Q: The target is an autophagy-related protein from a eukaryote, with this sequence: MAKSSFKMEHPLERRQAEAARIREKYPDRIPVIVERAEKSDVPEIDKKKYLVPADLTVGQFVYVVRKRIKLSPEKAIFIFVKNMLPPTAAIMSGVYEEYKDEDGFLYMSYSGENTFGMMI

The starting binder is a nanobody, numbered sequentially along its chain: QVQLQESGGGLVQAGGSLRLSCATSTHLSNFQFVAWFRQAPGKEREFVAVLLTGYNRTDYANSVKNRFTISRDNAKNTVYLQMNSLKPEDTAVYYCAALARGIPITGGLDNANWGQGTQVTVSS

The predicted pose of the binder on its target:
């Protein structure tokens, strides 16, 4: 996995403190860092940190990301966690519990069709 | 162990059609994707089509677009490749491959489950 720019910009201790504070203050929310995968053909996102409802599906979160990067309706994006492609029906709280980082954030990357095709 | 079995290959005249099947030993929802590849004698294996099972999306190699269709039957744990307007250059052994959930996609096909292949021969 390519290095996260959020991890490079923020020391571990600071990231851990922030995630812990979010979880204490907003227990029904999932702290998520969203970044564009390397060499993707889709626009870079300008906001990386999201507090998402625990019961949101991955597919619903994909829609949020699409709107944020203003992606044309005919173009697809895919959201990855730990280099795996969770199904759109998966619940974000379940993804969080399984794949959260040591710092308490869930790291997700998105890519367009060209990047996914190159991975196969 | 997950097993994949291709069937439906055979000899067909140019312009004809065949439907290949890839039966799996587990629910298709247990895979991140199921894909078809082919290999002609003396050539490298090439990508044909892919089904992203959790997104229910498909993609195709340019050489087969609009002629081949990948589809699924969840009840039968089976993925199909409908091949229409076949050409002699489609002659190859066709393989299906599937990548289970929990395995990183960035490892490519090294950790995928592969079938044994089915021969398709298109005569002029």
């Amino acid at each position: 996995m390519a290095k996260s720019s959020f991890k490079m910009e923020h020391p571990l201790e600071r990231r851990q403190a922030e995630a812990a504070r979010i979880r204490e203050k907003y227990p029904d929310r999932i702290p998520v860092i969203v970044e564009r995968a390397e060499k993707s053909d889709v626009p870079e996102i300008d906001k990386k940190k999201y507090l998402v409802p625990a019961d949101l599906t991955v597919g619903q979160f994909v829609y949020v990301v699409r709107k944020r990067i203003k992606l044309s309706p005919e173009k697809a994006i895919f959201i990855f966690v730990k280099n795996m492609l969770p199904p759109t029906a998966a619940i974000m709280s379940g993804v969080y519990e399984e794949y959260k980082d040591e710092d308490g954030f869930l790291y997700m990357s998105y890519s367009g069709e060209n990047t996914f095709g190159m991975m196969i | 162990q997950v097993q994949l079995q291709e069937s439906g290959g055979g000899l067909v005249q140019a312009g004809g059609s065949l439907r290949l099947s890839c039966a799996t030993s587990t629910h298709l929802s247990n895979f991140q994707f199921v894909a078809w590849f082919r290999q002609a004698p003396g050539k490298e294996r090439e990508f044909v089509a892919v089904l992203l099972t959790g997104y229910n999306r498909t993609d195709y190699a340019n050489s087969v677009k609009n002629r081949f269709t990948i589809s699924r039957d969840n009840a039968k744990n089976t993925v199909y490749l409908q091949m229409n307007s076949l050409k002699p250059e489609d002659t190859a052994v066709y393989y299906c491959a599937a990548l289970a959930r929990g395995i990183p996609i960035t490892g490519g096909l090294d950790n995928a489950n592969w079938g044994q292949g089915t021969q398709v021969t298109v005569s002029s």

All structures and binding changes here are a computational model's predictions, not observations.

What happens with Y to W at position 55, in the binder's CDR2? The tyrosine lies against target F78, L85 and T88 and hydrogen-bonds to the backbone of I79.

A: The mutation is predicted to be helpful, and this design becomes the template. Tryptophan keeps the three packing partners, reaches target V62, and hydrogen-bonds to the backbone of P86 instead. Its larger ring probably fills this mostly hydrophobic site better while still offering a hydrogen-bond donor.

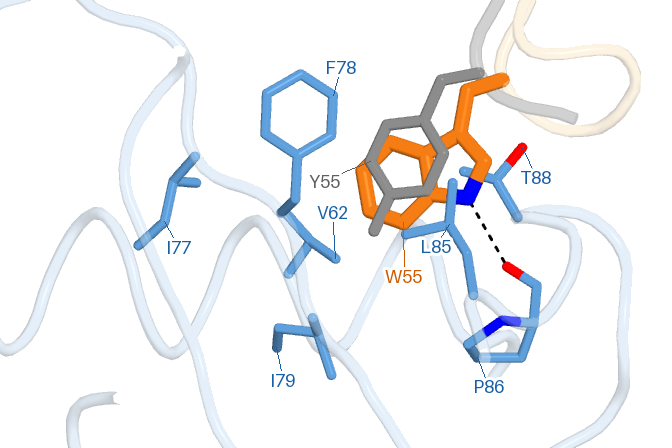
Y to W at position 55 near target V62, F78, I79, L85 and P86, with the old side chain gray, the new one orange and target residues blue. Dashes in these pictures mark polar contacts in a single prediction; only those that persist from model to model count as bonds in the text.

Q: What about L to I at position 109, in CDR3? The leucine has no consistent contact with the target.

A: This is predicted to be harmless, with no real gain, so the template stays. Isoleucine finds no lasting partner either, although binder F33 picks up target I120 and binder I105 picks up L85. Exchanging similar side chains at the margin probably matters little.

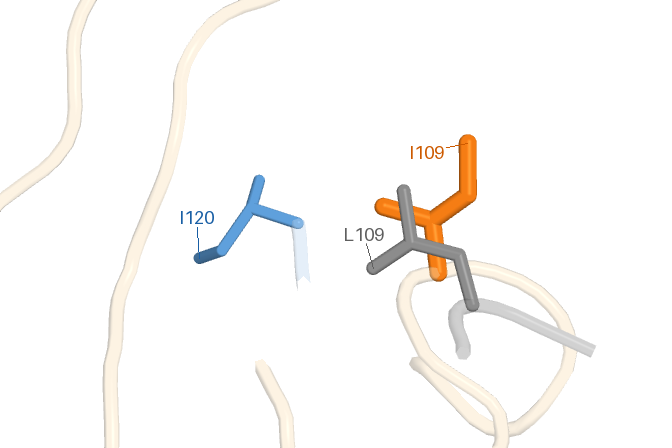
L to I at position 109, with target I120.

Q: Binder R101, in CDR3, rests on target P87 and hydrogen-bonds to the backbone of L85. How does R to V at position 101 fare?

A: The change is predicted to be harmful and is dropped. Valine loses both interactions, and a contact gained between binder F33 and target I120 does not compensate. It is probably too short to reach this target loop.

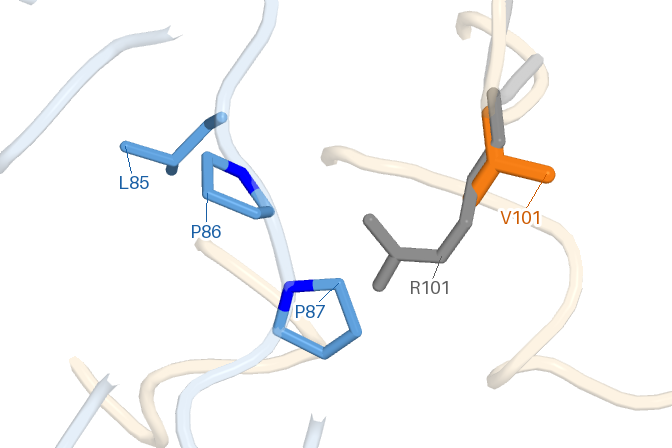
R to V at position 101, beside target L85, P86 and P87.

Q: And I to N at position 105, also in CDR3? The isoleucine packs against target F80 and M119, and its backbone hydrogen-bonds to that of N83.

A: Asparagine is predicted to be harmful, so isoleucine stays. The backbone bond survives and a hydrogen bond to the backbone of target M119 appears, but the packing goes, as does binder T106's contact with N83. A polar amide seems a poor replacement for hydrocarbon against these greasy residues.

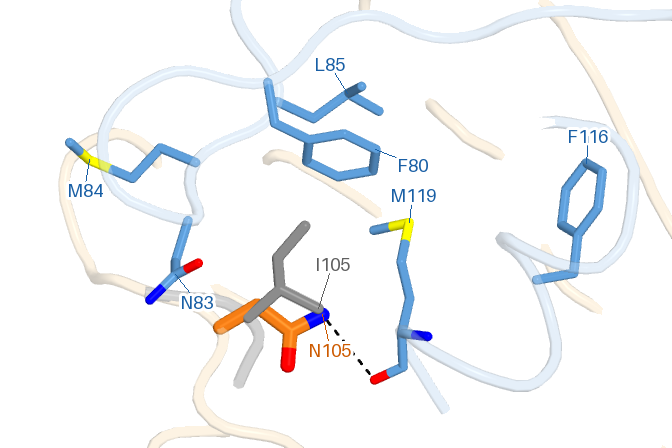
I to N at position 105, among target F80, N83 and M119.

Q: Binder D59, in CDR2, sits near another negative charge, target E113. What comes of D to W at position 59?

A: It is predicted to be harmless but no improvement, and is not kept. The like-charge pairing disappears, and tryptophan lies against target F116 and I120. Binder V50 gains I120 too, while binder R57 loses F78. That loss may offset the gains, but the contacts do not settle it.

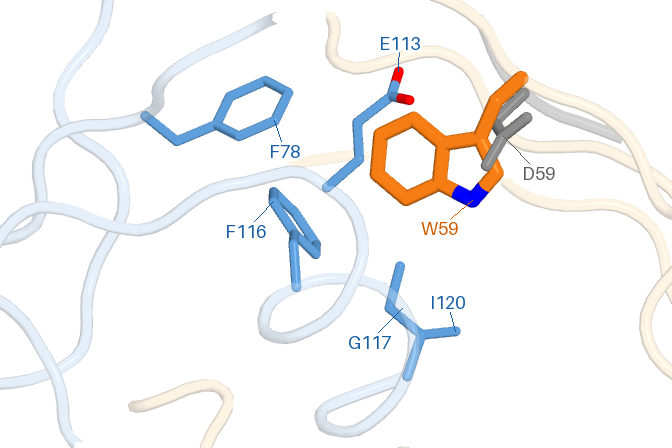
D to W at position 59, near target E113, F116 and I120.

Q: What about R to Q at position 101? The template's arginine touches target P87 and bonds to the L85 backbone.

A: Glutamine is predicted to be helpful, and the template now carries both W55 and Q101. It stays against target P87 without the hydrogen bond, while binder F33 and V50 both gain contact with I120. Since valine lost P87, reaching that proline may matter more than the bond or the charge. Why glutamine beats arginine is less clear, as the F33 contact also appeared with valine.

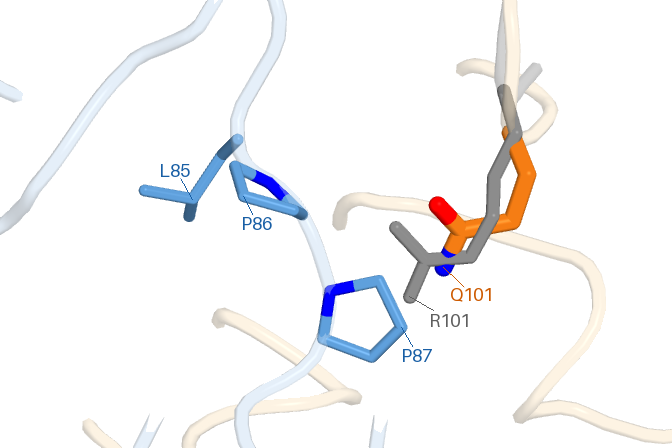
R to Q at position 101, beside target L85, P86 and P87.

Q: Binder R57, in CDR2, leans on target F78 and forms a salt bridge with E113. What does R to H at position 57 do?

A: The mutation is predicted to be harmless, and the template is unchanged. Histidine keeps the F78 contact and gives up the salt bridge. The charge pair apparently adds little, perhaps because water competes for both partners.

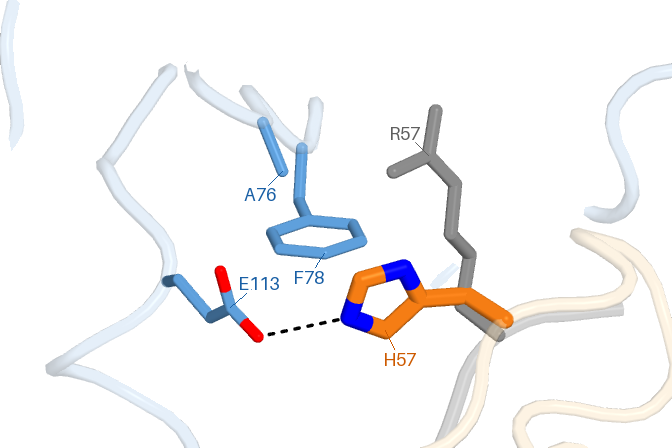
R to H at position 57, with target A76, F78 and E113.

Q: How about F to N at position 33, in CDR1? The phenylalanine presses against target F116 and I120.

A: That is predicted to be very harmful and is discarded. The binder can no longer be placed on the target with confidence, so no new contacts can be described. A small polar side chain presumably cannot cover this hydrophobic patch as the ring does.

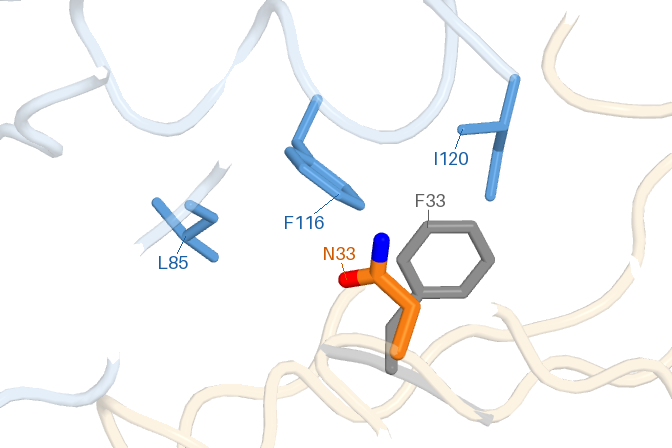
F to N at position 33 near target L85, F116 and I120, with the variant laid onto the template's pose.

Q: Its neighbor, binder Q32, touches target M84 and hydrogen-bonds to the backbone of L85. What follows from Q to M at position 32?

A: Methionine is predicted to be strongly harmful, so glutamine remains. The new side chain packs against M84 and L85 but makes no hydrogen bond, and binder F33 and V50 both lose target F116. The amide may hold the binder in a position that lets those residues pack.

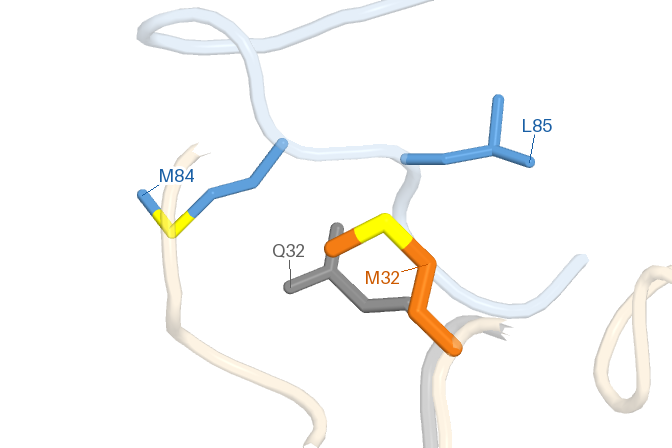
Q to M at position 32, beside target M84 and L85.

Q: And G to N at position 102, in CDR3? The glycine only grazes target M84 and Y99.

A: This one is predicted to be harmful and is set aside. Asparagine merely brushes target M84, E98 and Y99, while binder F33 loses F116. The local contacts explain little, though glycine may allow a loop shape that a side chain disturbs.

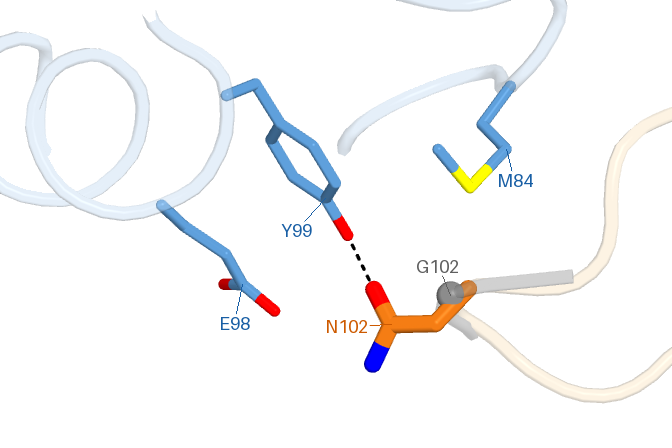
G to N at position 102, near target M84, E98 and Y99.

Q: Binder L52, in CDR2, nestles among target F78, L85 and F116. What is the effect of L to E at position 52?

A: Glutamate is predicted to be severely harmful, and leucine is retained. No reliable binding arrangement emerges. Burying a negative charge among three nonpolar side chains would probably cost it its surrounding water with no partner in return.

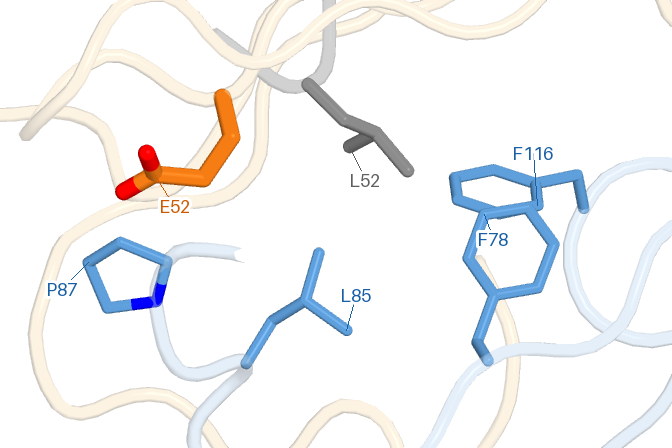
L to E at position 52, among target F78, L85 and F116.

Q: What about W to V at position 55? In this template, tryptophan contacts target V62, F78, I79, L85 and T88 and hydrogen-bonds to the P86 backbone.

A: The swap is predicted to be very harmful and is not adopted. Valine still touches F78, L85 and T88 but loses V62, I79 and the hydrogen bond. Being hydrophobic is apparently not enough at a site that a large ring can fill.

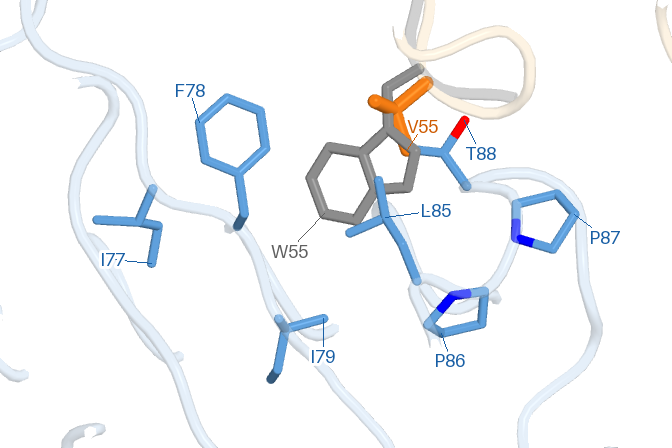
W to V at position 55, with target F78, I79, L85, P86 and T88.

Q: Binder V50, in CDR2, sits against target F116 and I120. How does V to T at position 50 turn out?

A: Threonine is predicted to be harmful, so the template keeps valine. It loses F116 and hardly reaches I120, and binder I105 loses target F80. The two side chains have nearly the same shape, which suggests that the hydroxyl is what suits this nonpolar patch poorly.

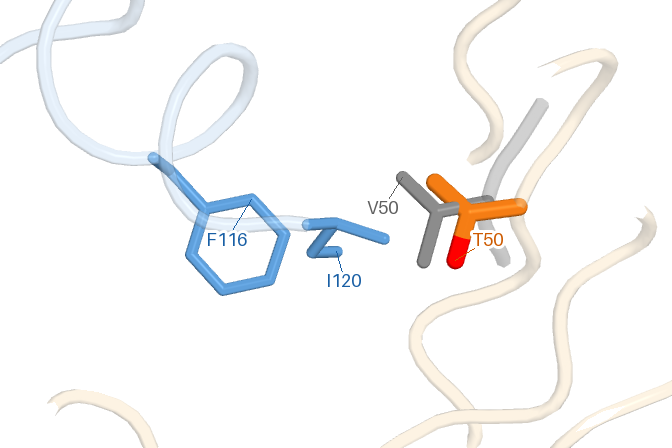
V to T at position 50, beside target F116 and I120.

Q: What does G to S at position 54 do? This CDR2 glycine's backbone makes two hydrogen bonds with target T88, one to its backbone and one to its side chain.

A: Serine is predicted to be harmless, though it offers no advantage and is not carried forward. The bond between the backbones goes, but the other remains. Serine also touches target P87 and hydrogen-bonds to both the backbone and side chain of T88, which plausibly makes up the loss.

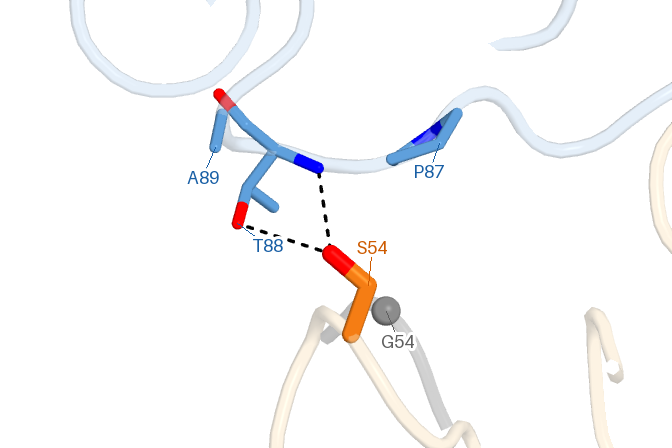
G to S at position 54, near target P87, T88 and A89.

Q: And G to A at position 54, starting from the same glycine and its two bonds to target T88?

A: Alanine is predicted to be harmful, leaving glycine in place. Like serine, it touches target P87, keeps the bond to the T88 side chain and loses the one between backbones. It has no hydroxyl to replace that bond, which probably explains the difference.

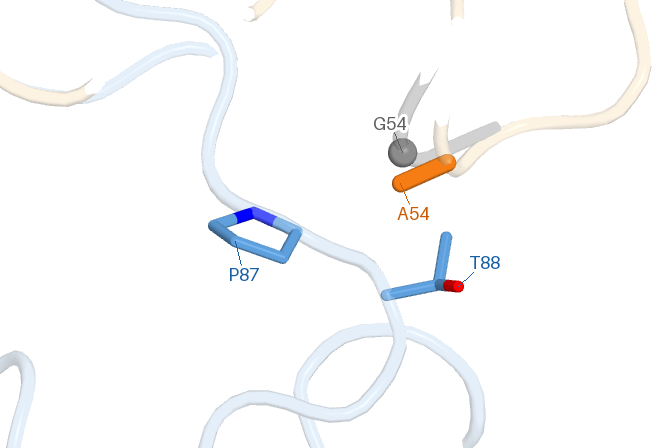
G to A at position 54, near target P87 and T88.

Q: How does I to V at position 105 compare? The isoleucine lies on target F80 and M119, with a backbone bond to N83.

A: The mutation is predicted to be harmful and is passed over. Valine retains all three partners, so the contacts alone do not explain it. With one carbon fewer it may fill the space less snugly, and together with the asparagine result this suggests a need for nonpolar bulk.

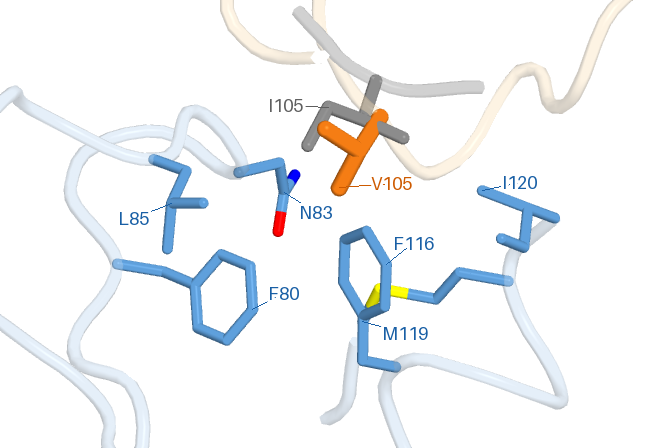
I to V at position 105, among target F80, N83 and M119.

Q: What about W to Y at position 55, restoring tyrosine alongside binder Q101? The tryptophan touches target V62, F78, I79, L85 and T88 and bonds to the P86 backbone.

A: Tyrosine is predicted to be very harmful, and tryptophan stays. The smaller ring keeps F78, L85 and T88 and bonds to the I79 backbone instead, but loses the packing against V62 and I79. Binder Q32 gains packing on target L85, while binder G54 loses its bond to the T88 backbone. This supports the idea that tryptophan both fills the site and seats the neighboring loop.

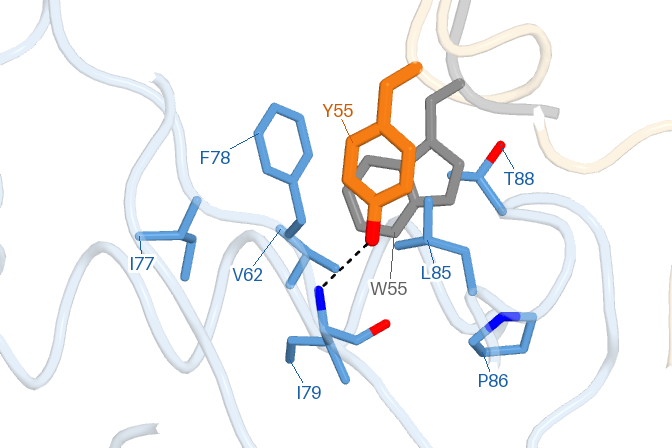
W to Y at position 55, with target V62, F78, I79, L85, P86 and T88.

Q: Which design is best overall?

A: It is the template with Y to W at position 55 and R to Q at position 101. It is predicted to bind far better than the starting nanobody, with a confidently modelled interface.

Its sequence is: QVQLQESGGGLVQAGGSLRLSCATSTHLSNFQFVAWFRQAPGKEREFVAVLLTGWNRTDYANSVKNRFTISRDNAKNTVYLQMNSLKPEDTAVYYCAALAQGIPITGGLDNANWGQGTQVTVSS

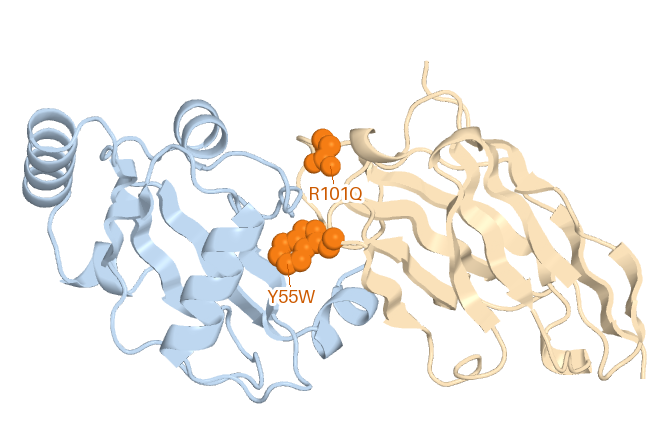
The final complex, with the target pale blue, the binder pale orange and the side chains that differ from the start as orange spheres.

Q: What does this target want from a binder?

A: The predictions favor well-fitted hydrophobic side chains, supported by hydrogen bonds to the target's backbone. Binder position 55 does best with tryptophan, spanning target V62, the F78 strand and the L85 loop. Binder F33, V50 and L52 supply nonpolar cover for target F116 and nearby I120, F78 and L85, while binder I105 provides the bulk to meet F80 and M119.

Along the target loop, the predictions favor glutamine at binder position 32 to bond with L85, glutamine at 101 to reach P87, and glycine or serine at 54 to bond with T88. Binder positions 57, 59 and 109 tolerate the mutations tried, and pairing a charge with target E113 seems optional.

They argue against polar or charged replacements at binder positions 33, 50, 52 and 105, smaller side chains at 55 and 105, methionine at 32, alanine at 54, valine at 101 and asparagine in place of glycine at 102.